# Nanobody mutations at a helix-and-strand site on an OB-fold protein

The target, a Zn-ribbon domain-containing OB-fold protein from Nitrospirota, posed a problem of mixed chemistry. Its site set charged side chains beside nonpolar ones, so a binder had to cover hydrophobic surface without burying charges unpaired.

Target sequence: MARKKKEPRPDVVPFEIPDRIEMNYRYSYGGISPFFRAIKEEANLLGSRCARCKKTYLPPRINCSQCYRPTKWVPLGNEGTVITCTTVYYATSRFFSKTPFVCAYIRVDGADTLLLQNIILDDVTQARPGIRVRALFRPERKGEMADFYFVPV

Starting nanobody (VHH): DVQLVESGGGLVQPGGSLRLSCAASGRTLGLFMNGWFRQAPGKEREFVVAININGDTKDAVSLEGRFTISRDNAKNTVYLQINSLRPEDTAVYYCASSRGISTDLSNFWGLVAYWGQGTLVTVSS

The two are predicted to dock like this:
Amino acid sequence: MARKKKEPRPDVVPFEIPDRIEMNYRYSYGGISPFFRAIKEEANLLGSRCARCKKTYLPPRINCSQCYRPTKWVPLGNEGTVITCTTVYYATSRFFSKTPFVCAYIRVDGADTLLLQNIILDDVTQARPGIRVRALFRPERKGEMADFYFVPV
Amino acid sequence: DVQLVESGGGLVQPGGSLRLSCAASGRTLGLFMNGWFRQAPGKEREFVVAININGDTKDAVSLEGRFTISRDNAKNTVYLQINSLRPEDTAVYYCASSRGISTDLSNFWGLVAYWGQGTLVTVSS
Repeated sequence: MARKKKEPRPDVVPFEIPDRIEMNYRYSYGGISPFFRAIKEEANLLGSRCARCKKTYLPPRINCSQCYRPTKWVPLGNEGTVITCTTVYYATSRFFSKTPFVCAYIRVDGADTLLLQNIILDDVTQARPGIRVRALFRPERKGEMADFYFVPV
Repeated sequence: DVQLVESGGGLVQPGGSLRLSCAASGRTLGLFMNGWFRQAPGKEREFVVAININGDTKDAVSLEGRFTISRDNAKNTVYLQINSLRPEDTAVYYCASSRGISTDLSNFWGLVAYWGQGTLVTVSS
């Protein structure tokens, strides 16, 4: 391995430092707690709507991003359309039990914003913008985003 | 495992006021529609007032605004304030909570999933 010195740069010699960052934390959902409680207790997607701007948020916002007025809660259905997606073929986290899987931005019917969530399907090549999907909720729910995922309709 | 427990009933004089409480366990009341019904002796249970997650309320028109619902989410408790009590208000008052997450108060009665055991209000001279 006679690697010649390619650059006379005495101030920079790249090297790799293996490292691992793991964090544990506790948090409160604050004013959007009803969204997560609806997932946990009722297996339902709860959005928020600004009546003035006529904009429905999912995930919900306490205040409208345009006029800053408080929003009102609105129950939404469980179907939507994939807007963008990407397929993950390898995951190093032990929190992902299976690859490949699909991450997508989904517009749930009735919402004007996008929800980032996984799509689970047997053939990941079927995942593409424009497909219809529906939410499925795990029977054991903790009030978190991992409590549900989407599947093709 | 959802339990609704009413309290605050009793004997009151005409023209008086009374506040009923409904404490819940087993669900987060503020997530649902909640309300009050009453049943006078020999009569059918009738709707009084309800509240939804957004704090919107609807009351029975025949009660002319004498009945006001409120909520304390920290205590997981819903209240009924009854003003200008009349002998015809004598009834067992029931707390109720809806099935599912709807905000449509006109549909509340058809969506009730849970009832309390009731608290008696008696109005006498």

All structures were models, and each verdict on binding came from computation rather than experiment. Residues are numbered sequentially along each chain, not by an antibody scheme.

The target presented helical residues P34, R37, A38, E41 and E42, loop residue N44, and strand residues L46, K72, W73 and P75. The nanobody met the helical part mainly with CDR1, the K72–W73 stretch with CDR2, and the surface between A38 and P75 with CDR3. Each mutant was made from and compared with the incumbent, the best design up to that point.

## L31I and I101K

This pair was expected to hurt binding severely. In the starting design, L31 of CDR1 lay against target P34, R37, A38 and E41, and I101 of CDR3 against A38, E42, N44 and P75. The mutant could not be placed reliably on the target. Altered branching or a partly buried lysine could have been responsible.

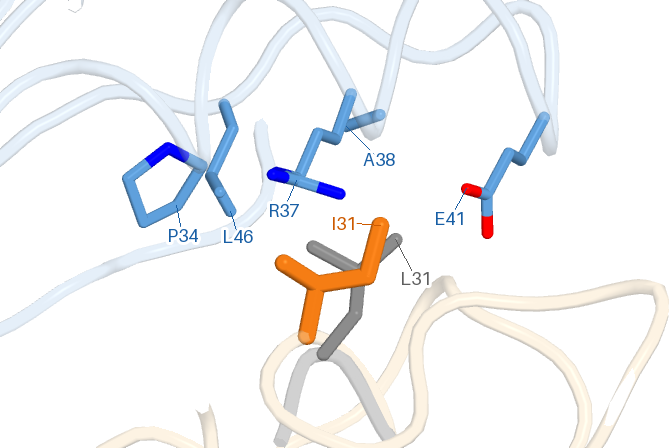
L31I beside target P34, R37, A38 and E41, with the old side chain gray, the new one orange and target residues blue. Throughout, dashed lines are the polar contacts of just the one model drawn; the discussion ignores those that don't recur across predictions.

## N54W

The predicted effect of N54W was strongly negative. This CDR2 asparagine had rested on target K72 and W73 and hydrogen-bonded to the W73 backbone. No dependable binding mode emerged with tryptophan, which was probably too bulky to reproduce that close approach.

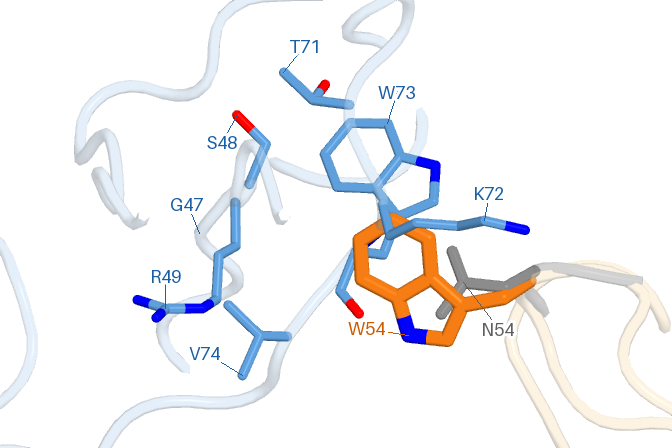
N54W laid onto the earlier design's pose, near target K72, W73 and V74.

## N54D

N54D was expected to be a much weaker binder, and its position on the target was uncertain. Aspartate retains the size of asparagine but replaces the amide NH2 with a charged oxygen. Together with N54W, this suggested that the W73 backbone called for a compact hydrogen-bond donor.

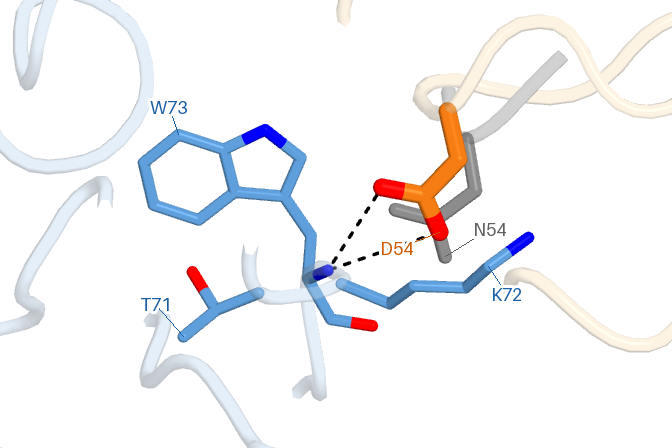
N54D with target T71, K72 and W73.

## T28L and L31Y

These CDR1 mutations were expected to hurt greatly, and no credible complex was obtained. Binder T28 had hydrogen-bonded to target R37 and E41, also engaging E41 through a backbone hydrogen bond. Leucine removed its hydroxyl while tyrosine enlarged position 31, and the two effects could not be separated.

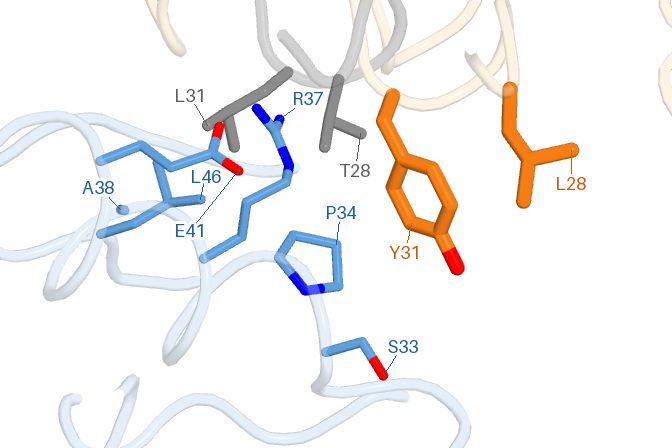
T28L and L31Y near target P34, R37, A38 and E41.

## I101P and S102H

For this CDR3 pair, the predicted effect was heavily negative. Binder I101 had made broad contact, whereas S102 only grazed target P75. The mutant's placement was unresolved, perhaps because proline constrained the loop or histidine crowded it.

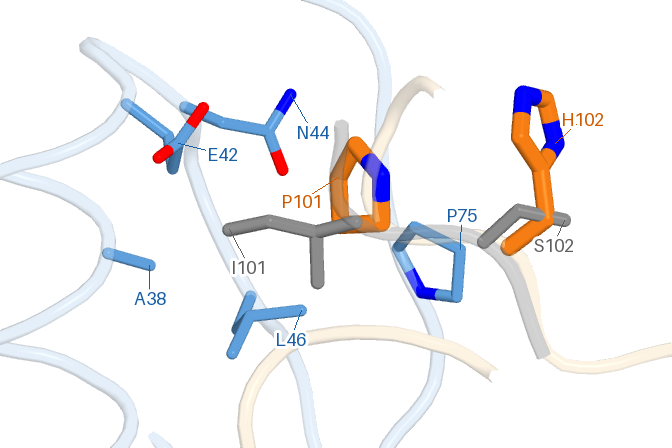
I101P and S102H with target A38, E42, N44 and P75.

## L31F and A113D

This mutant was expected to be a weaker binder. Its F31 kept contact with target P34, R37 and A38 but not E41. Binder T28 lost its hydrogen bonds to R37 and E41, although I53 gained contact with P34. Position 113 in CDR3 had no lasting target contact in either form, so the larger ring shifting CDR1 was a plausible but unproven cause.

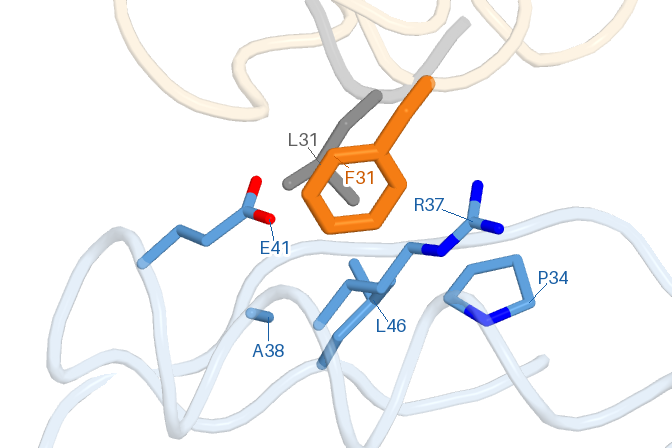
L31F beside target P34, R37, A38 and E41.

## T28K and I53E

A large negative effect was predicted for these mutations, with no trustworthy model of the complex. Lysine replaced the binder's hydrogen-bonding T28, near the like charge of target R37. Glutamate replaced I53 of CDR2, which had lain on the W73 ring. Either charge could have been poorly accommodated.

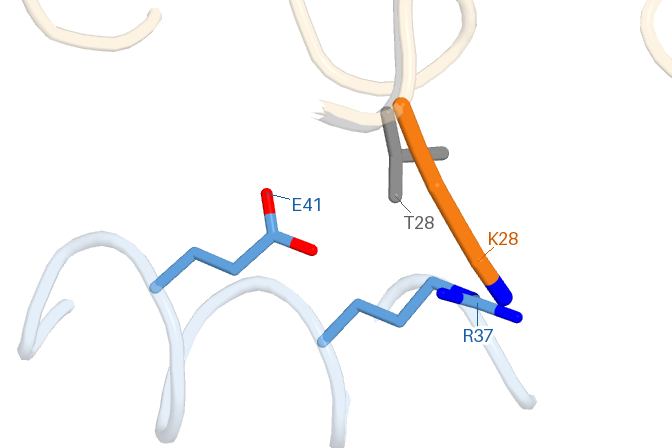
T28K laid onto the earlier design's pose, with target R37 and E41.

## L31D and S102V

The combination was expected to hurt substantially and yielded no settled binding mode. Aspartate put a negative charge where leucine had covered target P34 and A38 and touched the acidic E41. That seemed a likelier cause than the change at the peripheral binder position 102.

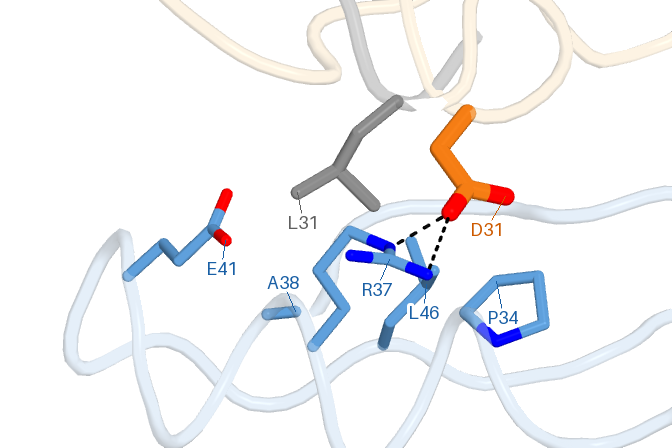
L31D among target P34, R37, A38 and E41.

## L31N and F32Y

This CDR1 mutant was expected to be a far weaker binder and could not be positioned with confidence. Asparagine shortened position 31 and made it polar, possibly sacrificing its nonpolar packing. Tyrosine added a hydroxyl to the ring that had leaned on target E42. Neither contribution was isolated here.

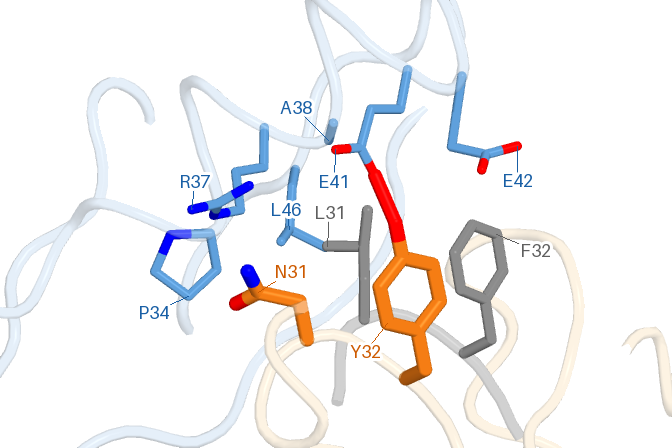
L31N and F32Y with target P34, R37, E41 and E42.

## I53S and N54G

Shrinking these CDR2 residues had a strongly negative predicted effect. Both had contacted target W73, and the mutant had no reliable placement. The smaller residues presumably gave up nonpolar contact with the ring and the asparagine's hydrogen bond.

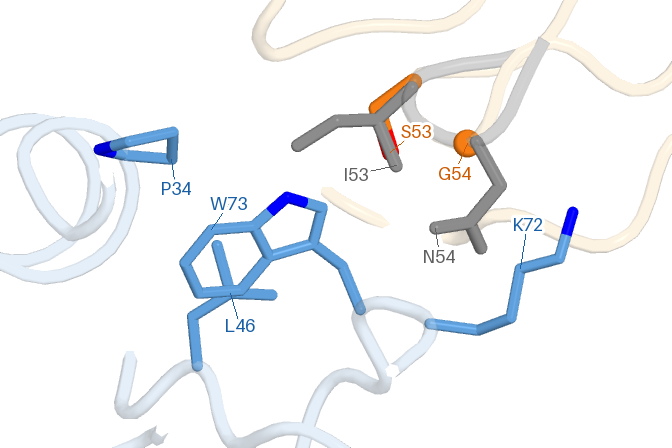
I53S and N54G laid onto the earlier design's pose, near target K72 and W73.

## T103W

T103W was expected to hurt markedly. The CDR3 threonine had only brushed target W73 and P75, yet its replacement left no well-defined complex. Light contact apparently did not mean that there was room for an indole ring.

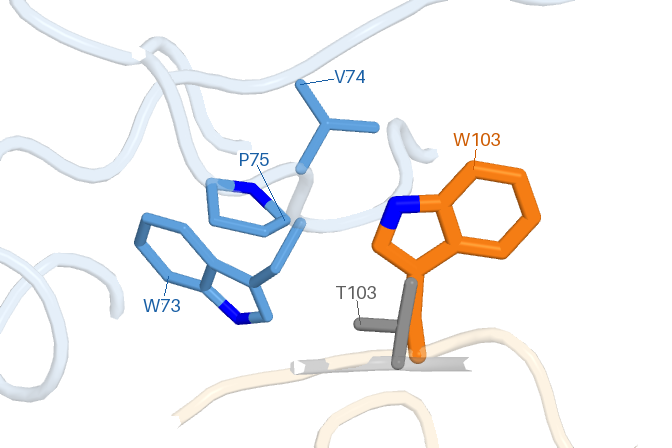
T103W beside target W73, V74 and P75.

## S102V and T103V

These mutations were expected to help, and the mutant became the incumbent. Binder V103 settled against target P75, while V102 lost the serine's marginal contact with it. Valine matches the shape of threonine with a methyl in place of the hydroxyl, which plausibly suited the nonpolar proline ring, although neither mutation was tested alone.

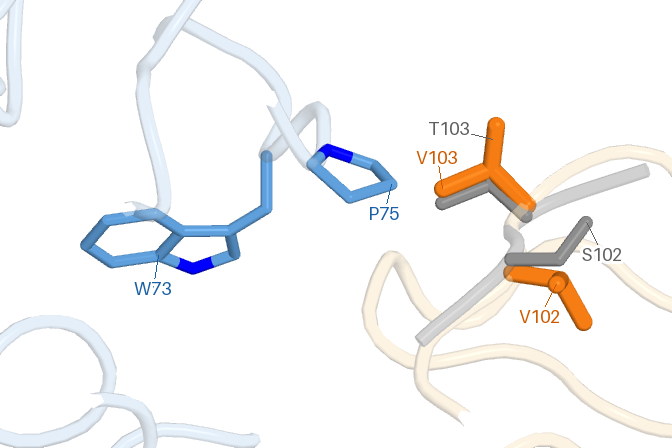
S102V and T103V near target W73 and P75, with the old binder laid onto the new pose.

## M33L and L111K

The predicted effect of this pair was positive, and both mutations were carried forward. Neither position 33 in CDR1 nor position 111 in CDR3 touched the target consistently, before or after. Binder T28 lost its packing against target R37. The contacts did not explain the gain.

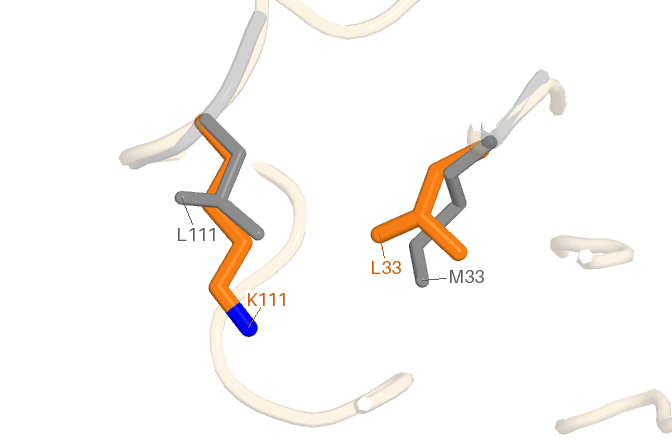
M33L and L111K, with no target residue close enough to be drawn.

## L31W and F32R

This mutant was expected to be a weaker binder than the incumbent and was not retained. Binder L31 had by then been contacting only target P34 and R37. W31 left P34, spread over R37, A38, E41 and E42, and hydrogen-bonded to E42, with which R32 formed a salt bridge.

Binder R27 and T28 gained hydrogen bonds to the E41 backbone and R37, respectively, and I101 reached target L46. However, the backbone hydrogen bond between T28 and E41 disappeared, as it had in the mutant containing L31F. The new contacts may not have compensated for a displaced CDR1.

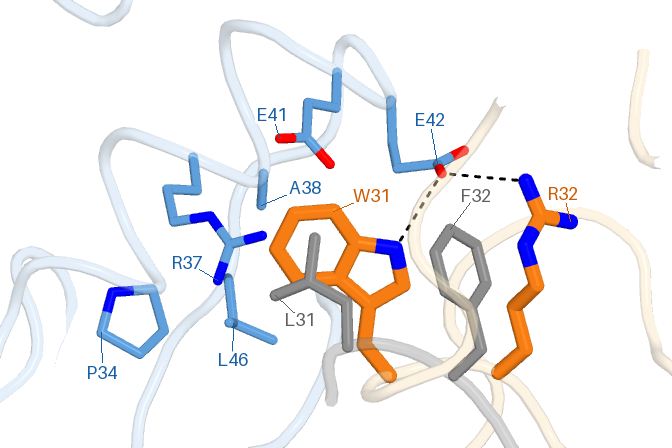
L31W and F32R with target P34, R37, E41 and E42.

## I101W

I101W was expected to hurt severely. The incumbent's isoleucine sat against target A38 and E42, and the mutant lacked a dependable pose. Given the earlier lysine and proline mutants, this position seemed to favor a moderately sized, branched aliphatic side chain.

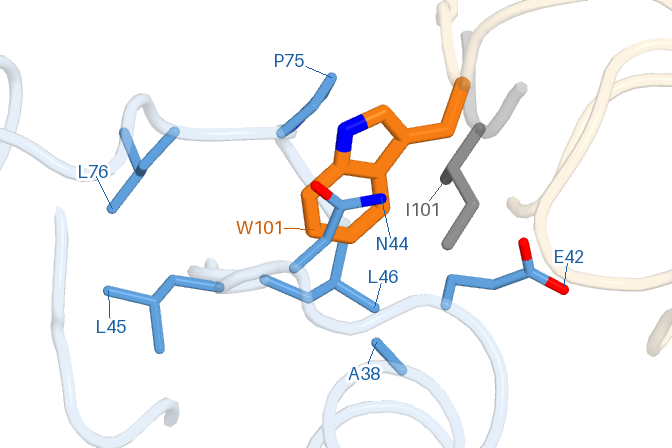
I101W near target A38, E42, N44 and P75.

## F32Y and I53F

The predicted effect of this pair was strongly negative, leaving the incumbent in place. Binder Y32 kept its contact with target E42 and added hydrogen bonds to E41 and E42. F53 touched L46 as well as W73, and T28 regained packing against R37. These added contacts did not account for the decline.

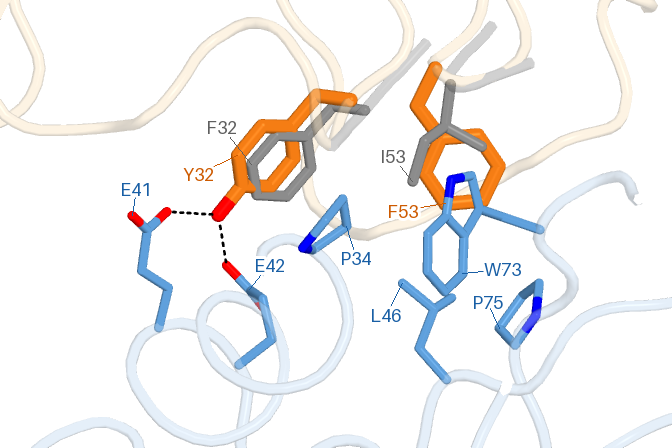
F32Y and I53F with target E41, E42, L46 and W73.

## F32Y

Alone, F32Y was expected to help, and it gave a new incumbent. The ring still rested on target E42, while hydrogen bonds formed to E41 and E42, plausibly because a hydroxyl suits carboxylate neighbors. Binder R27 gained a salt bridge to E42, and T28 hydrogen-bonded to and packed against R37. The comparison implicated I53F in the preceding decline, perhaps through crowding near W73.

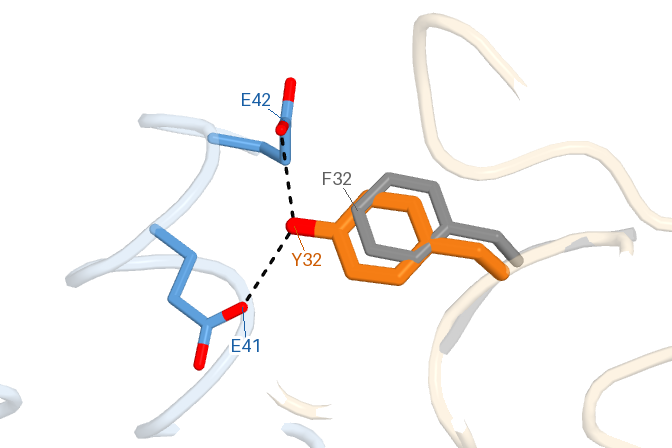
F32Y beside target E41 and E42.

## What the predictions favored

The best design carried F32Y, M33L, S102V, T103V and L111K. It was expected to be a much stronger binder than the starting nanobody, and its interface was modelled with confidence.

Final sequence: DVQLVESGGGLVQPGGSLRLSCAASGRTLGLYLNGWFRQAPGKEREFVVAININGDTKDAVSLEGRFTISRDNAKNTVYLQINSLRPEDTAVYYCASSRGIVVDLSNFWGKVAYWGQGTLVTVSS

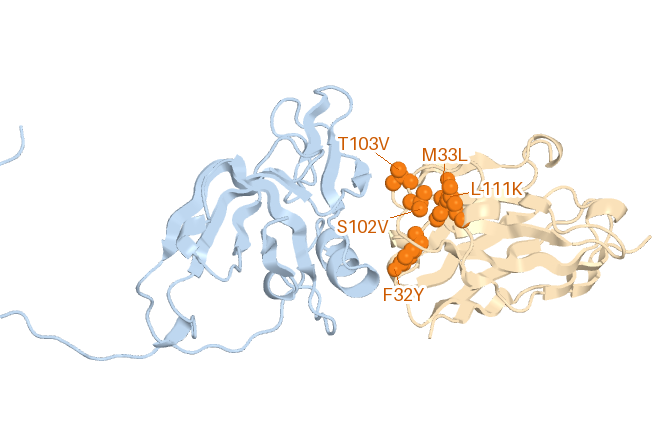
The whole final complex, with the target pale blue, the binder pale orange and side chains that differ from the start as orange spheres.

At the target's charged helix, the predictions favored polar partners: binder T28 for R37 and E41, Y32 for E41 and E42, and R27 for E42. Along the strand, they favored the neutral amide of N54 at the W73 backbone, with D56 retained in a salt bridge to K72.

The remaining contacts suited modest aliphatic side chains: binder L31 on P34 and R37, I53 on W73, I101 on A38 and E42, and V103 on P75. Every mutant that replaced L31 fared worse, although each carried a second mutation. The clearest changes to avoid were aspartate at binder position 54, phenylalanine at 53, and tryptophan at 54, 101 or 103. Additional contacts alone did not ensure stronger predicted binding.